The starting design was a nanobody modelled against ribosome silencing factor from Acinetobacter.

Target sequence: MQAITKKQLLELVNAEVDKLIEDDETLVISDVKQEGHIFVFYADDLLNNPERIILAQEIIEKVEPLFRGKYILID

Starting nanobody sequence: QVQLQESGGGLVQAGGSLRLSCAASGSISSKSIMGWYRQAPGKQRELVAAIFNDVKISYANSVKGRFTISRDNAANTVYLQMNSLKPEDTAVYYCNVLRDGSLRPEDNYWGQGTQVTVSS

This is the structural model for those sequences.
């Protein structure tokens, strides 16, 4: 496993998210916690835009597996 | 875990009103987002209304001014008051809780749904 900061991981995750969303959609992953070998993601904007929860979950189900088991958060 | 129980659906004439209730069992934090979604036959599930921390409320444009979401924290229950109902409001209405705001699928809870049918 490779050590990574939260900031670095979020940059990689958001790059993958950007590949999956349509041009008129926005989704920014704003926080992450590591629970064992999986990552749990959060998007602050969902507090103001709850209509995007389903989209966000669909995207994260595709994105999180790209990172699980490969990194360990150091901060 | 969170379990959700919806009630209040039924058949109503256009122009009428219904009040949906969703009682949540289990631990619901102040960071959780509670809401109502609906799905009509052949359509995607869409947000109707959501509430966060009793203060931040969001409505679909199609229901603004007609529907009101509210939350009773002591009863761990969310409500949807639906007024001036139209036939296009006909759908299965689902209660939703996103526990702690987490995008983890296991933190997203759905009720079984309650049918709302608005006759013309």
């Amino acid at each position: 496993m490779q050590a990574i900061t939260k900031k670095q991981l979020l940059e990689l995750v958001n790059a993958e998210v950007d590949k999956l969303i349509e041009d008129d959609e926005t989704l920014v992953i704003s926080d992450v916690k590591q629970e064992g070998h999986i990552f749990v993601f959060y998007a602050d904007d969902l507090l103001n835009n709850p209509e995007r929860i389903i989209l966000a979950q669909e995207i994260i189900e595709k994105v999180e597996p790209l990172f699980r088991g490969k990194y360990i958060l150091i901060d | 875990q969170v379990q959700l129980q919806e009630s209040g659906g039924g058949l109503v004439q256009a122009g009428g009103s219904l009040r949906l209730s969703c009682a949540a069992s289990g631990s619901i934090s102040s960071k959780s987002i509670m809401g109502w979604y609906r799905q009509a036959p052949g359509k995607q599930r869409e947000l109707v209304a959501a509430i966060f921390n009793d203060v931040k409320i969001s409505y679909a444009n199609s229901v603004k001014g007609r529907f009101t979401i509210s939350r009773d924290n002591a009863a761990n229950t969310v409500y949807l008051q639906m007024n001036s109902l139209k036939p296009e409001d006909t759908a299965v209405y689902y209660c939703n809780v996103l526990r702690d705001g987490s995008l983890r699928p296991e933190d997203n809870y759905w009720g079984q749904g309650t049918q709302v049918t608005v006759s013309s």

Residues are numbered sequentially along each chain, without an antibody numbering scheme. The nanobody's framework, CDR1 and CDR2 lay against a helical patch formed by target Leu47, Pro50, Ile53 and Ile54. Its CDR3 reached along the target strand carrying Val40, Phe41 and Tyr42, placing binder Leu103 between that strand and a helix. All structures and outcomes here were computed, and no affinity was measured.

## Variant 1: Asp100 to Val

With Asp100 to Val installed, the nanobody was predicted to be an inferior binder. In the starting design, this CDR3 aspartate only grazed target Tyr42, and with valine no reliable pose emerged. So faint a contact did not explain the loss, though aspartate may have helped shape the loop.

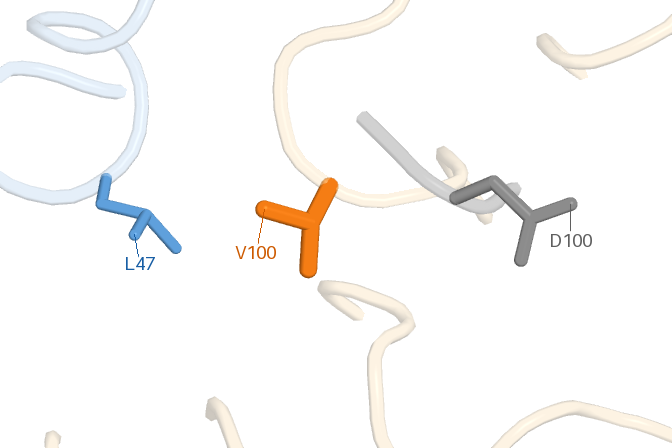
Asp100 to Val near target Leu47, with the old side chain gray, the new one orange and the target blue. Dashes in these pictures mark polar contacts in a single prediction; only those that persist from model to model count as bonds in the text.

## Variant 2: Ser58 to Met, Arg104 to His

Against the running best, Ser58 to Met with Arg104 to His roughly tied on predicted binding. In CDR2, methionine rested on target Pro50 as serine had. In CDR3, histidine kept arginine's packing against target Ile38 and Val40 but lost the salt bridge to Glu35, while binder Pro105 left target Glu61. Either that bridge mattered little or methionine compensated, and the starting design stayed.

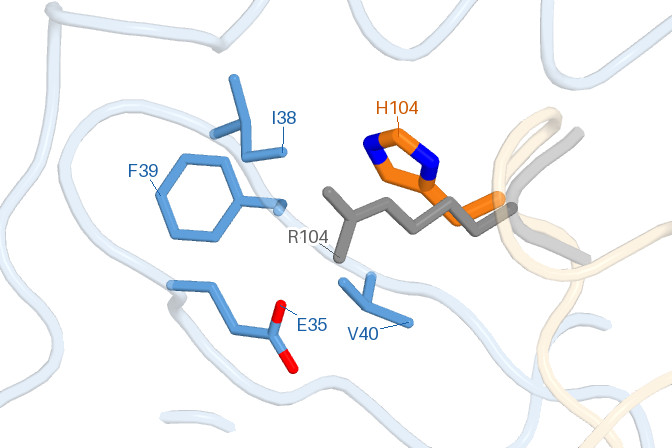
Arg104 to His, with target Glu35, Ile38, Phe39 and Val40.

## Variant 3: Phe52 to His, Leu103 to Arg

The computed verdict on Phe52 to His with Leu103 to Arg was strongly detrimental. Phe52, in CDR2, had touched target Leu47. Leu103 had made a backbone-to-backbone hydrogen bond with target Phe41 and nestled among Phe41, Tyr42, Leu46, Ala56 and Ile60. The variant could not be placed with confidence. Burying a charge in that oily pocket was plausibly costly, although the histidine could have contributed.

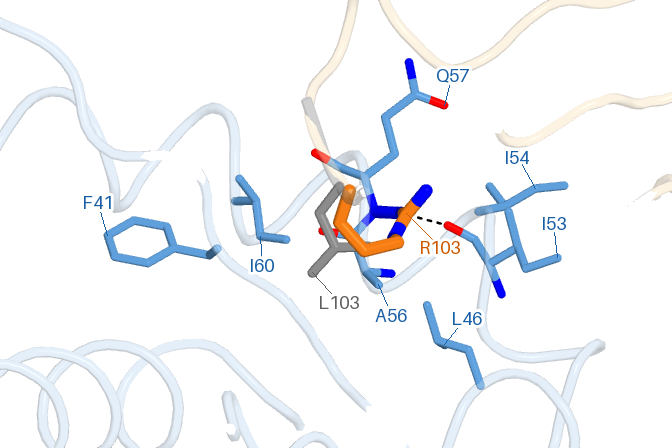
Leu103 to Arg, with target Phe41, Leu46, Ala56, Gln57 and Ile60.

## Variant 4: Gly101 to Asp, Leu103 to Phe

The effect of Gly101 to Asp with Leu103 to Phe was predicted to be much weaker binding. Gly101, in CDR3, had only brushed target Tyr42, while Leu103 had filled the pocket. No dependable pose was found. The ring may have been too bulky, or the aspartate unwelcome near hydrophobic target Leu47.

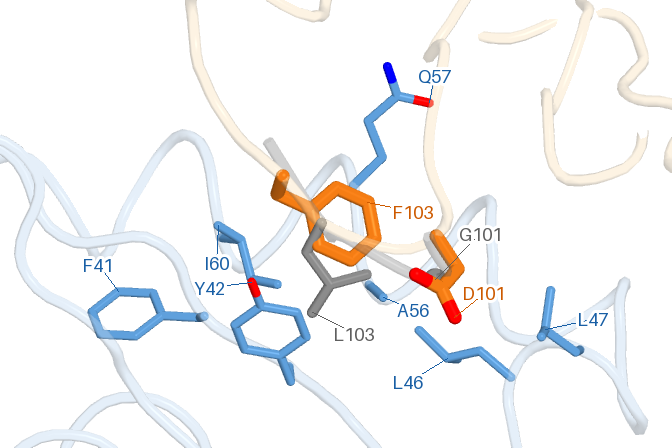
Gly101 to Asp and Leu103 to Phe, with target Phe41, Tyr42, Leu46 and Leu47.

## Variant 5: Asn108 to Gly

The Asn108 to Gly variant was predicted to bind far less tightly than the running best. This CDR3 asparagine had packed against target Gln57 and hydrogen-bonded to it. With glycine, the model settled on no convincing pose. Removing the side chain probably cost support against the helix and may also have loosened the loop.

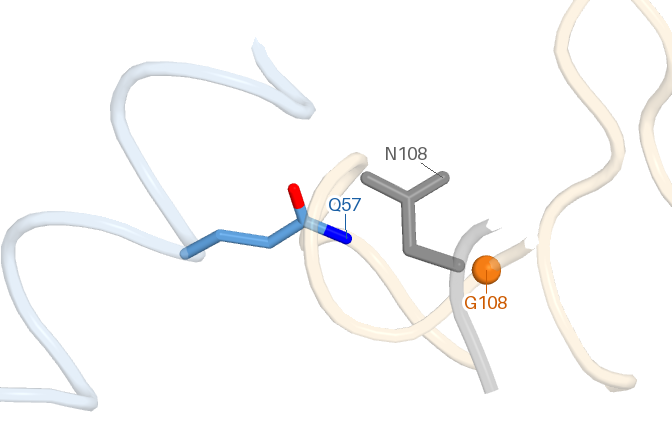
Asn108 to Gly beside target Gln57, with the variant laid onto the earlier design's pose.

## Variant 6: Leu103 to Met

With Leu103 to Met installed, the nanobody was expected to bind more weakly. Leucine's well-defined seat beside target Phe41 gave way to an uncertain pose. Methionine is similarly hydrophobic but unbranched and more flexible, which suggested that the pocket selected for shape as well as oiliness.

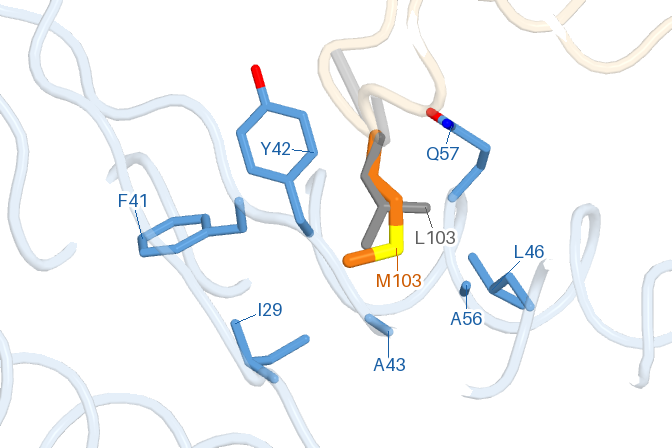
Leu103 to Met, with target Phe41, Tyr42, Leu46 and Ala56.

## Variant 7: Gly101 to Met

Against the running best, Gly101 to Met won on predicted binding by a wide margin. Glycine had hardly reached target Tyr42, whereas methionine packed against target Leu47, and covering that hydrophobic side chain probably supplied the gain. Binder Leu103 also gained a backbone hydrogen bond to target Gln57. The binder's Ile33, Leu103 and Pro105 lost touch with target Leu47, Leu46 and Glu61, respectively. Met101 was carried forward.

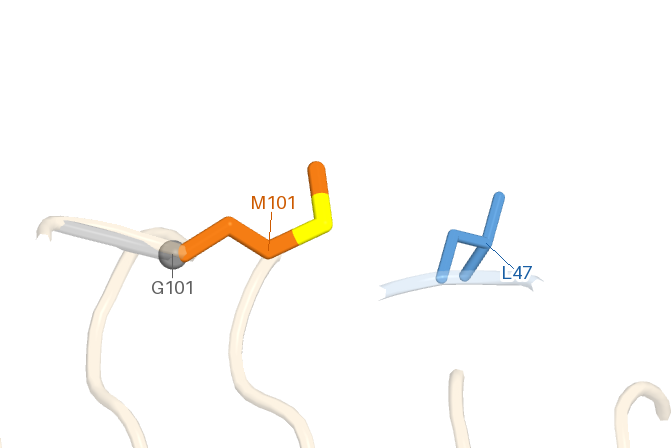
Gly101 to Met beside target Leu47.

## Variant 8: Ile33 to Thr

Ile33 to Thr was computed to be highly detrimental. In the running best, this CDR1 isoleucine leaned on target Leu46, but threonine held no lasting contact. Binder Leu103 lost its hydrogen bond to target Gln57, despite some new packing elsewhere. A shorter, more polar side chain seemed a poor match for this hydrophobic patch.

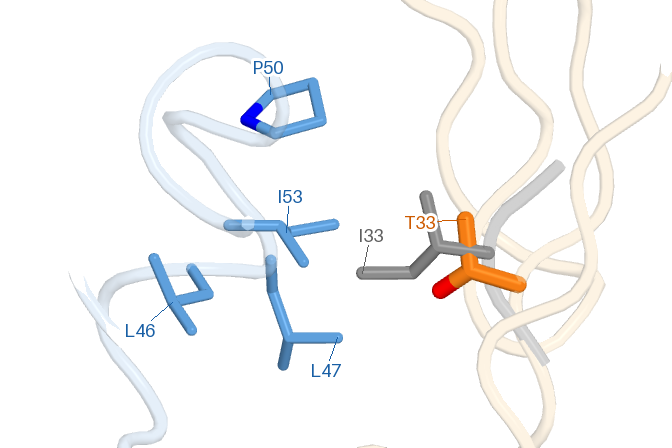
Ile33 to Thr, with target Leu46, Leu47, Pro50 and Ile53.

## Variant 9: Ser102 to Phe, Arg104 to Phe

The expected effect of Ser102 to Phe with Arg104 to Phe was a steep drop in binding. In CDR3, serine had touched target Tyr42, and arginine had lain on Val40 and paired with Glu35. No trustworthy pose remained. Two uncharged rings may have suited this partly acidic strand badly, but their separate effects were unknown.

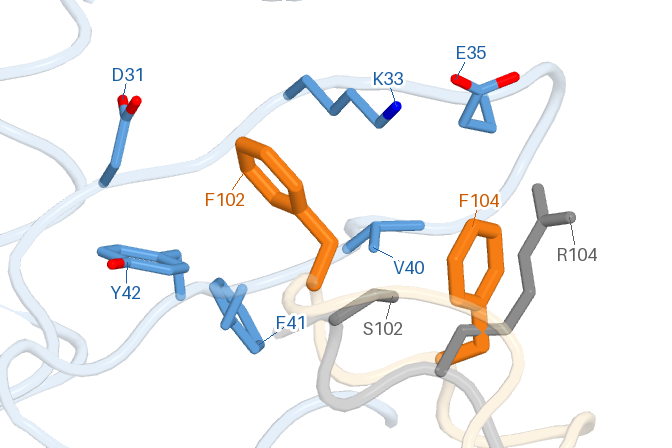
Ser102 to Phe and Arg104 to Phe, with target Glu35, Val40, Phe41 and Tyr42.

## Variant 10: Ile33 to Phe

The modelled complex with the Ile33 to Phe variant was much less tight than that of the running best. The ring traded isoleucine's contact with target Leu46 for Pro50 and Ile53. Binder Asn108 gained a hydrogen bond to target Gln57, but Leu103 lost one there, and framework Tyr37 lost its bond to the backbone of target Pro50. Together with threonine, this suggested that position 33 needed both hydrophobicity and moderate size.

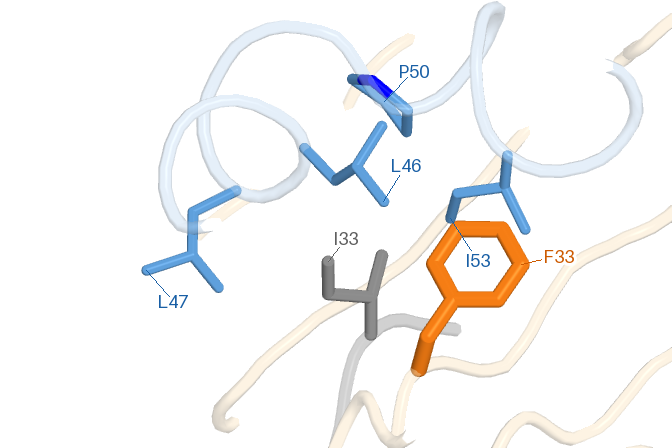
Ile33 to Phe, with target Leu46, Leu47, Pro50 and Ile53.

## Variant 11: Ser102 to Arg, Glu106 to Asp

With Ser102 to Arg and Glu106 to Asp installed, the nanobody was predicted to be a superior binder. Arginine kept serine's contact with target Tyr42, extended over Val40 and formed a salt bridge with Glu35. Also in CDR3, Glu106 had held no stable contact, while aspartate made a backbone hydrogen bond to target Glu61, at the price of bringing like charges close.

Elsewhere, binder Ile33 regained target Leu47, binder Pro105 reached target Glu64, and binder Asn96 replaced Leu103 in bonding to target Gln57. Neither change could be credited alone, and both were carried forward.

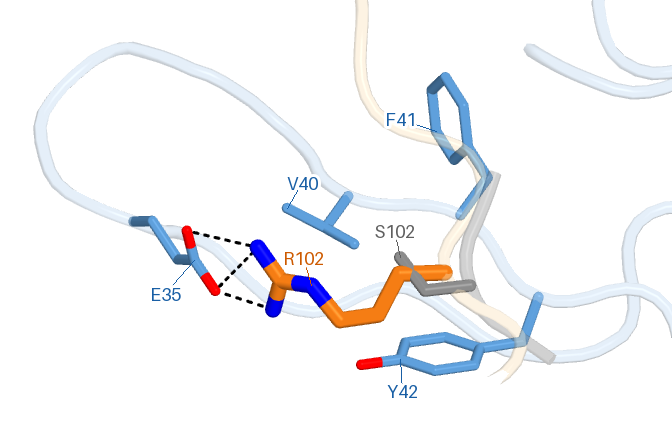
Ser102 to Arg, with target Glu35, Val40, Phe41 and Tyr42.

## Variant 12: Arg99 to Leu

Against the running best, Arg99 to Leu made little difference to predicted binding. Neither side chain at this CDR3 position engaged the target consistently, which probably explained the tolerance. Binder Asn96 lost its hydrogen bond to target Gln57 at no evident cost. Arg99 stayed.

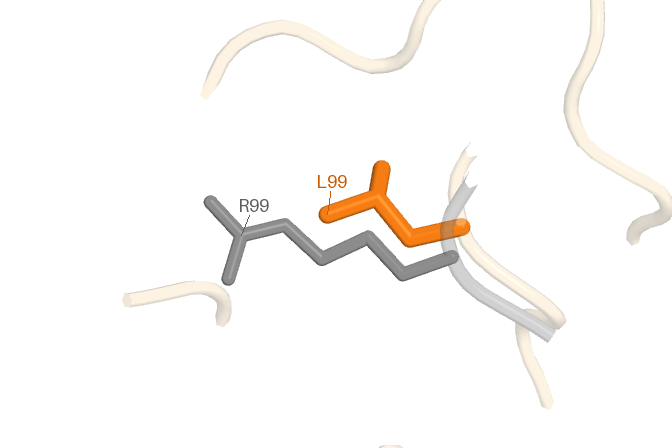
Arg99 to Leu, with no target residue near enough to draw.

## Variant 13: Leu103 to Gly

The computed verdict on Leu103 to Gly was severely detrimental. Leucine had occupied the pocket lined by target Phe41, Leu46, Ala56 and Ile60, and without it the pose became unreliable. Glycine could in principle still make the backbone bond to Phe41, so the emptied pocket and a floppier loop were the probable causes.

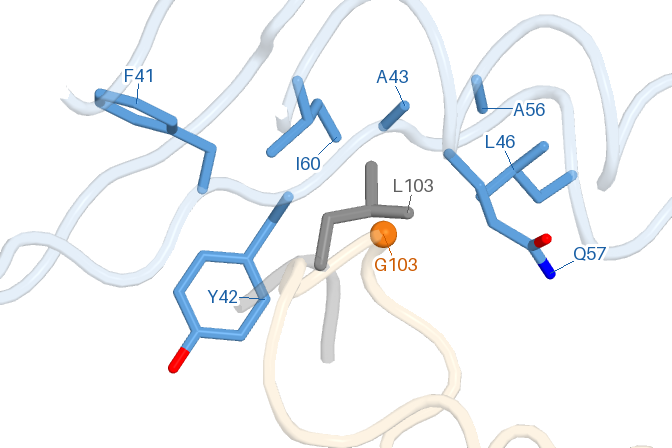
Leu103 to Gly, with target Phe41, Leu46, Ala56 and Ile60.

## Variant 14: Asn108 to Tyr

The predicted effect of Asn108 to Tyr was stronger binding. By now asparagine scarcely touched target Gln57, whereas tyrosine lay across both Gln57 and Glu61, although binder Asn96 lost its bond to Gln57. A broad ring with a polar tip plausibly suited these long polar side chains, adding support where glycine had removed it. Tyr108 was carried forward.

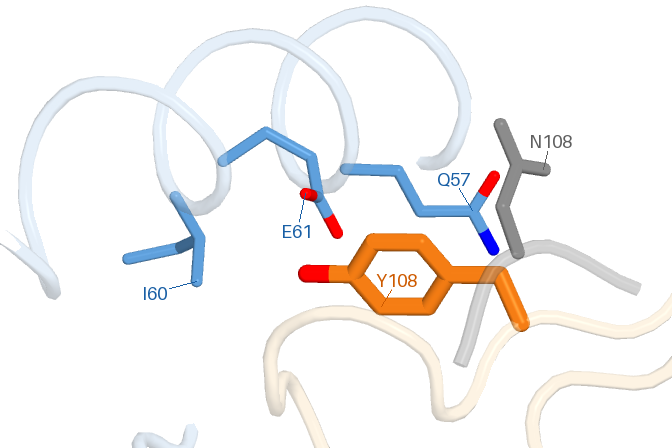
Asn108 to Tyr, with target Gln57, Ile60 and Glu61.

## Variant 15: Asp100 to Glu, Leu103 to Phe

The variant combining Asp100 to Glu and Leu103 to Phe was predicted to bind far less tightly than the running best. Glutamate, like aspartate, only skimmed target Tyr42. Phenylalanine kept leucine's contacts and added target Ile53 and Gln57. However, binder Pro105 moved from target Ile60 to Ile38, and binder Asp106 left Glu61. The larger ring may have displaced the loop, though it was never tested alone.

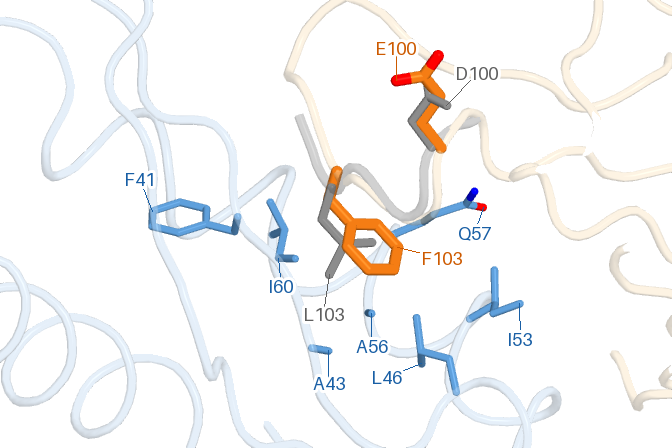
Asp100 to Glu and Leu103 to Phe, with target Phe41, Leu46, Ile53, Gln57 and Ile60.

## Variant 16: Ile33 to Asp, Asp100 to Pro

With Ile33 to Asp and Asp100 to Pro installed, the nanobody was expected to be a far poorer binder. Aspartate at 33 gave up isoleucine's packing on target Leu47 and Ile53. Proline reached target Leu46 and Ile53, where Asp100 had only grazed Tyr42. Binder Tyr37 and Ala50 both lost their hold on target Pro50. A charge facing the hydrophobic patch was a plausible cause, but proline could also have distorted CDR3.

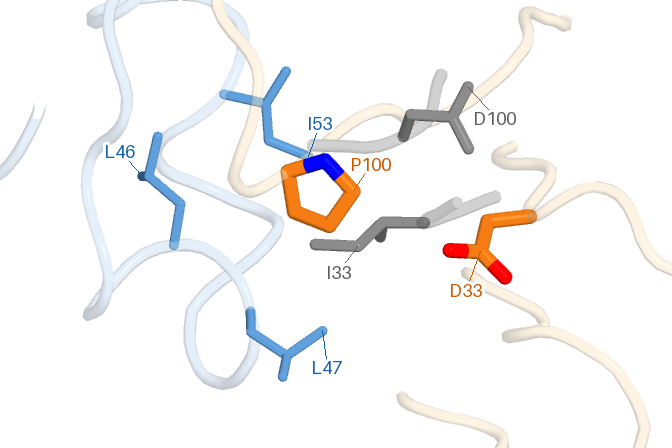
Ile33 to Asp and Asp100 to Pro, with target Leu46, Leu47 and Ile53.

## Variant 17: Asp100 to Gly, Tyr108 to Thr

Against the running best, Asp100 to Gly with Tyr108 to Thr lost heavily on modelled binding. Position 100 still only brushed target Tyr42, while threonine kept none of tyrosine's packing on Gln57 and Glu61. New contacts, including a salt bridge from binder Asp106 to target Arg68, did not compensate. The result fitted a need for bulk at 108, although glycine may have shared the blame.

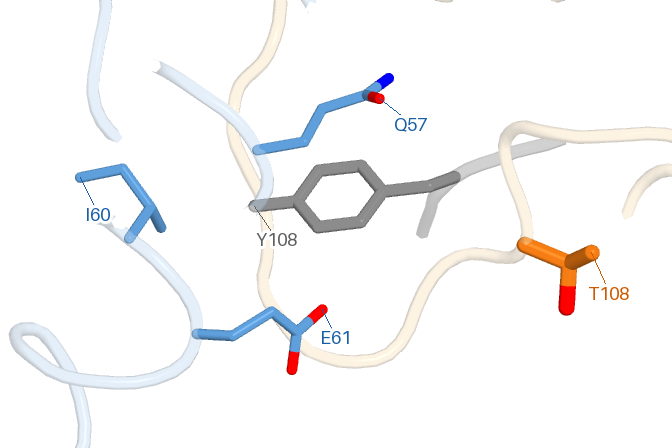
Tyr108 to Thr, with target Gln57, Ile60 and Glu61.

## Variant 18: Pro105 to Trp

Pro105 to Trp was computed to be detrimental. This CDR3 proline had fitted against target Ile60 and Glu64, whereas tryptophan only glanced off Arg68. Neighbouring Asp106 also lost its backbone hydrogen bond to target Glu61. Proline's compact, rigid ring probably held this stretch against the helix.

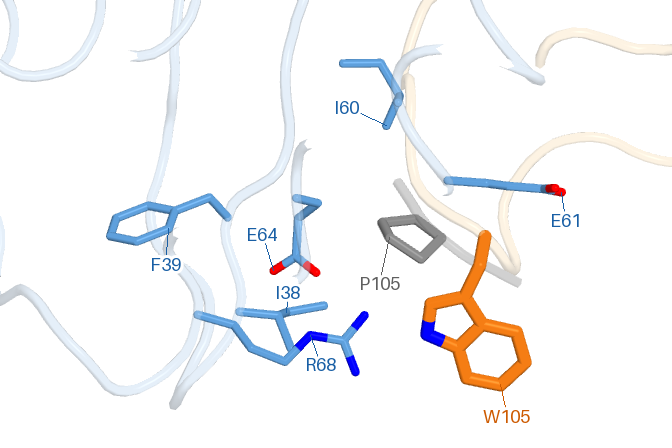
Pro105 to Trp, with target Ile60, Glu61, Glu64 and Arg68.

## The best design and what the target wanted

The best design was variant 14, which carried Gly101 to Met, Ser102 to Arg, Glu106 to Asp and Asn108 to Tyr. It had a confidently modelled interface and was predicted to bind far better than the start.

Final nanobody sequence: QVQLQESGGGLVQAGGSLRLSCAASGSISSKSIMGWYRQAPGKQRELVAAIFNDVKISYANSVKGRFTISRDNAANTVYLQMNSLKPEDTAVYYCNVLRDMRLRPDDYYWGQGTQVTVSS

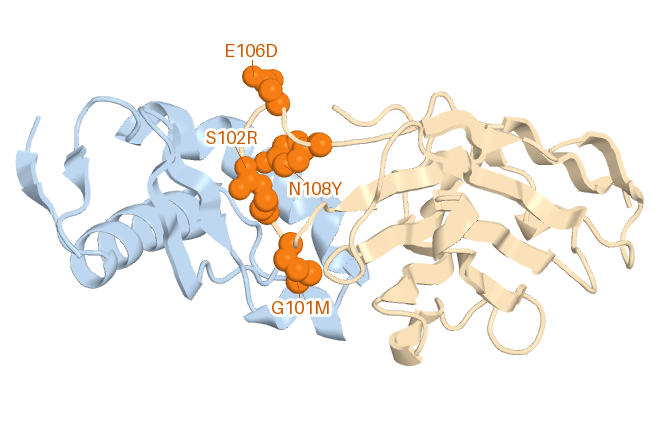
The whole final complex, with the target pale blue, the binder pale orange and the changed side chains as orange spheres.

The predictions favored leucine at binder position 103, filling the pocket of target Phe41, Leu46, Ala56 and Ile60 while its backbone bonded to Phe41. Around target Leu47, they favored methionine at 101 and a medium-sized hydrophobic isoleucine at 33, with framework Tyr37 holding the backbone of target Pro50. Along the helix, they preferred compact proline at 105 and broad tyrosine at 108. Arginines at 102 and 104 complemented target Glu35 and Val40, although Arg102 was introduced only together with Asp106, and histidine at 104 was tolerated in a paired change.

Binder position 99 accepted leucine, but every variant replacing Asp100 fared worse despite its marginal contact. Above all, the predictions argued against replacing Leu103, putting polar or bulky residues at 33, and shrinking the side chain at 108.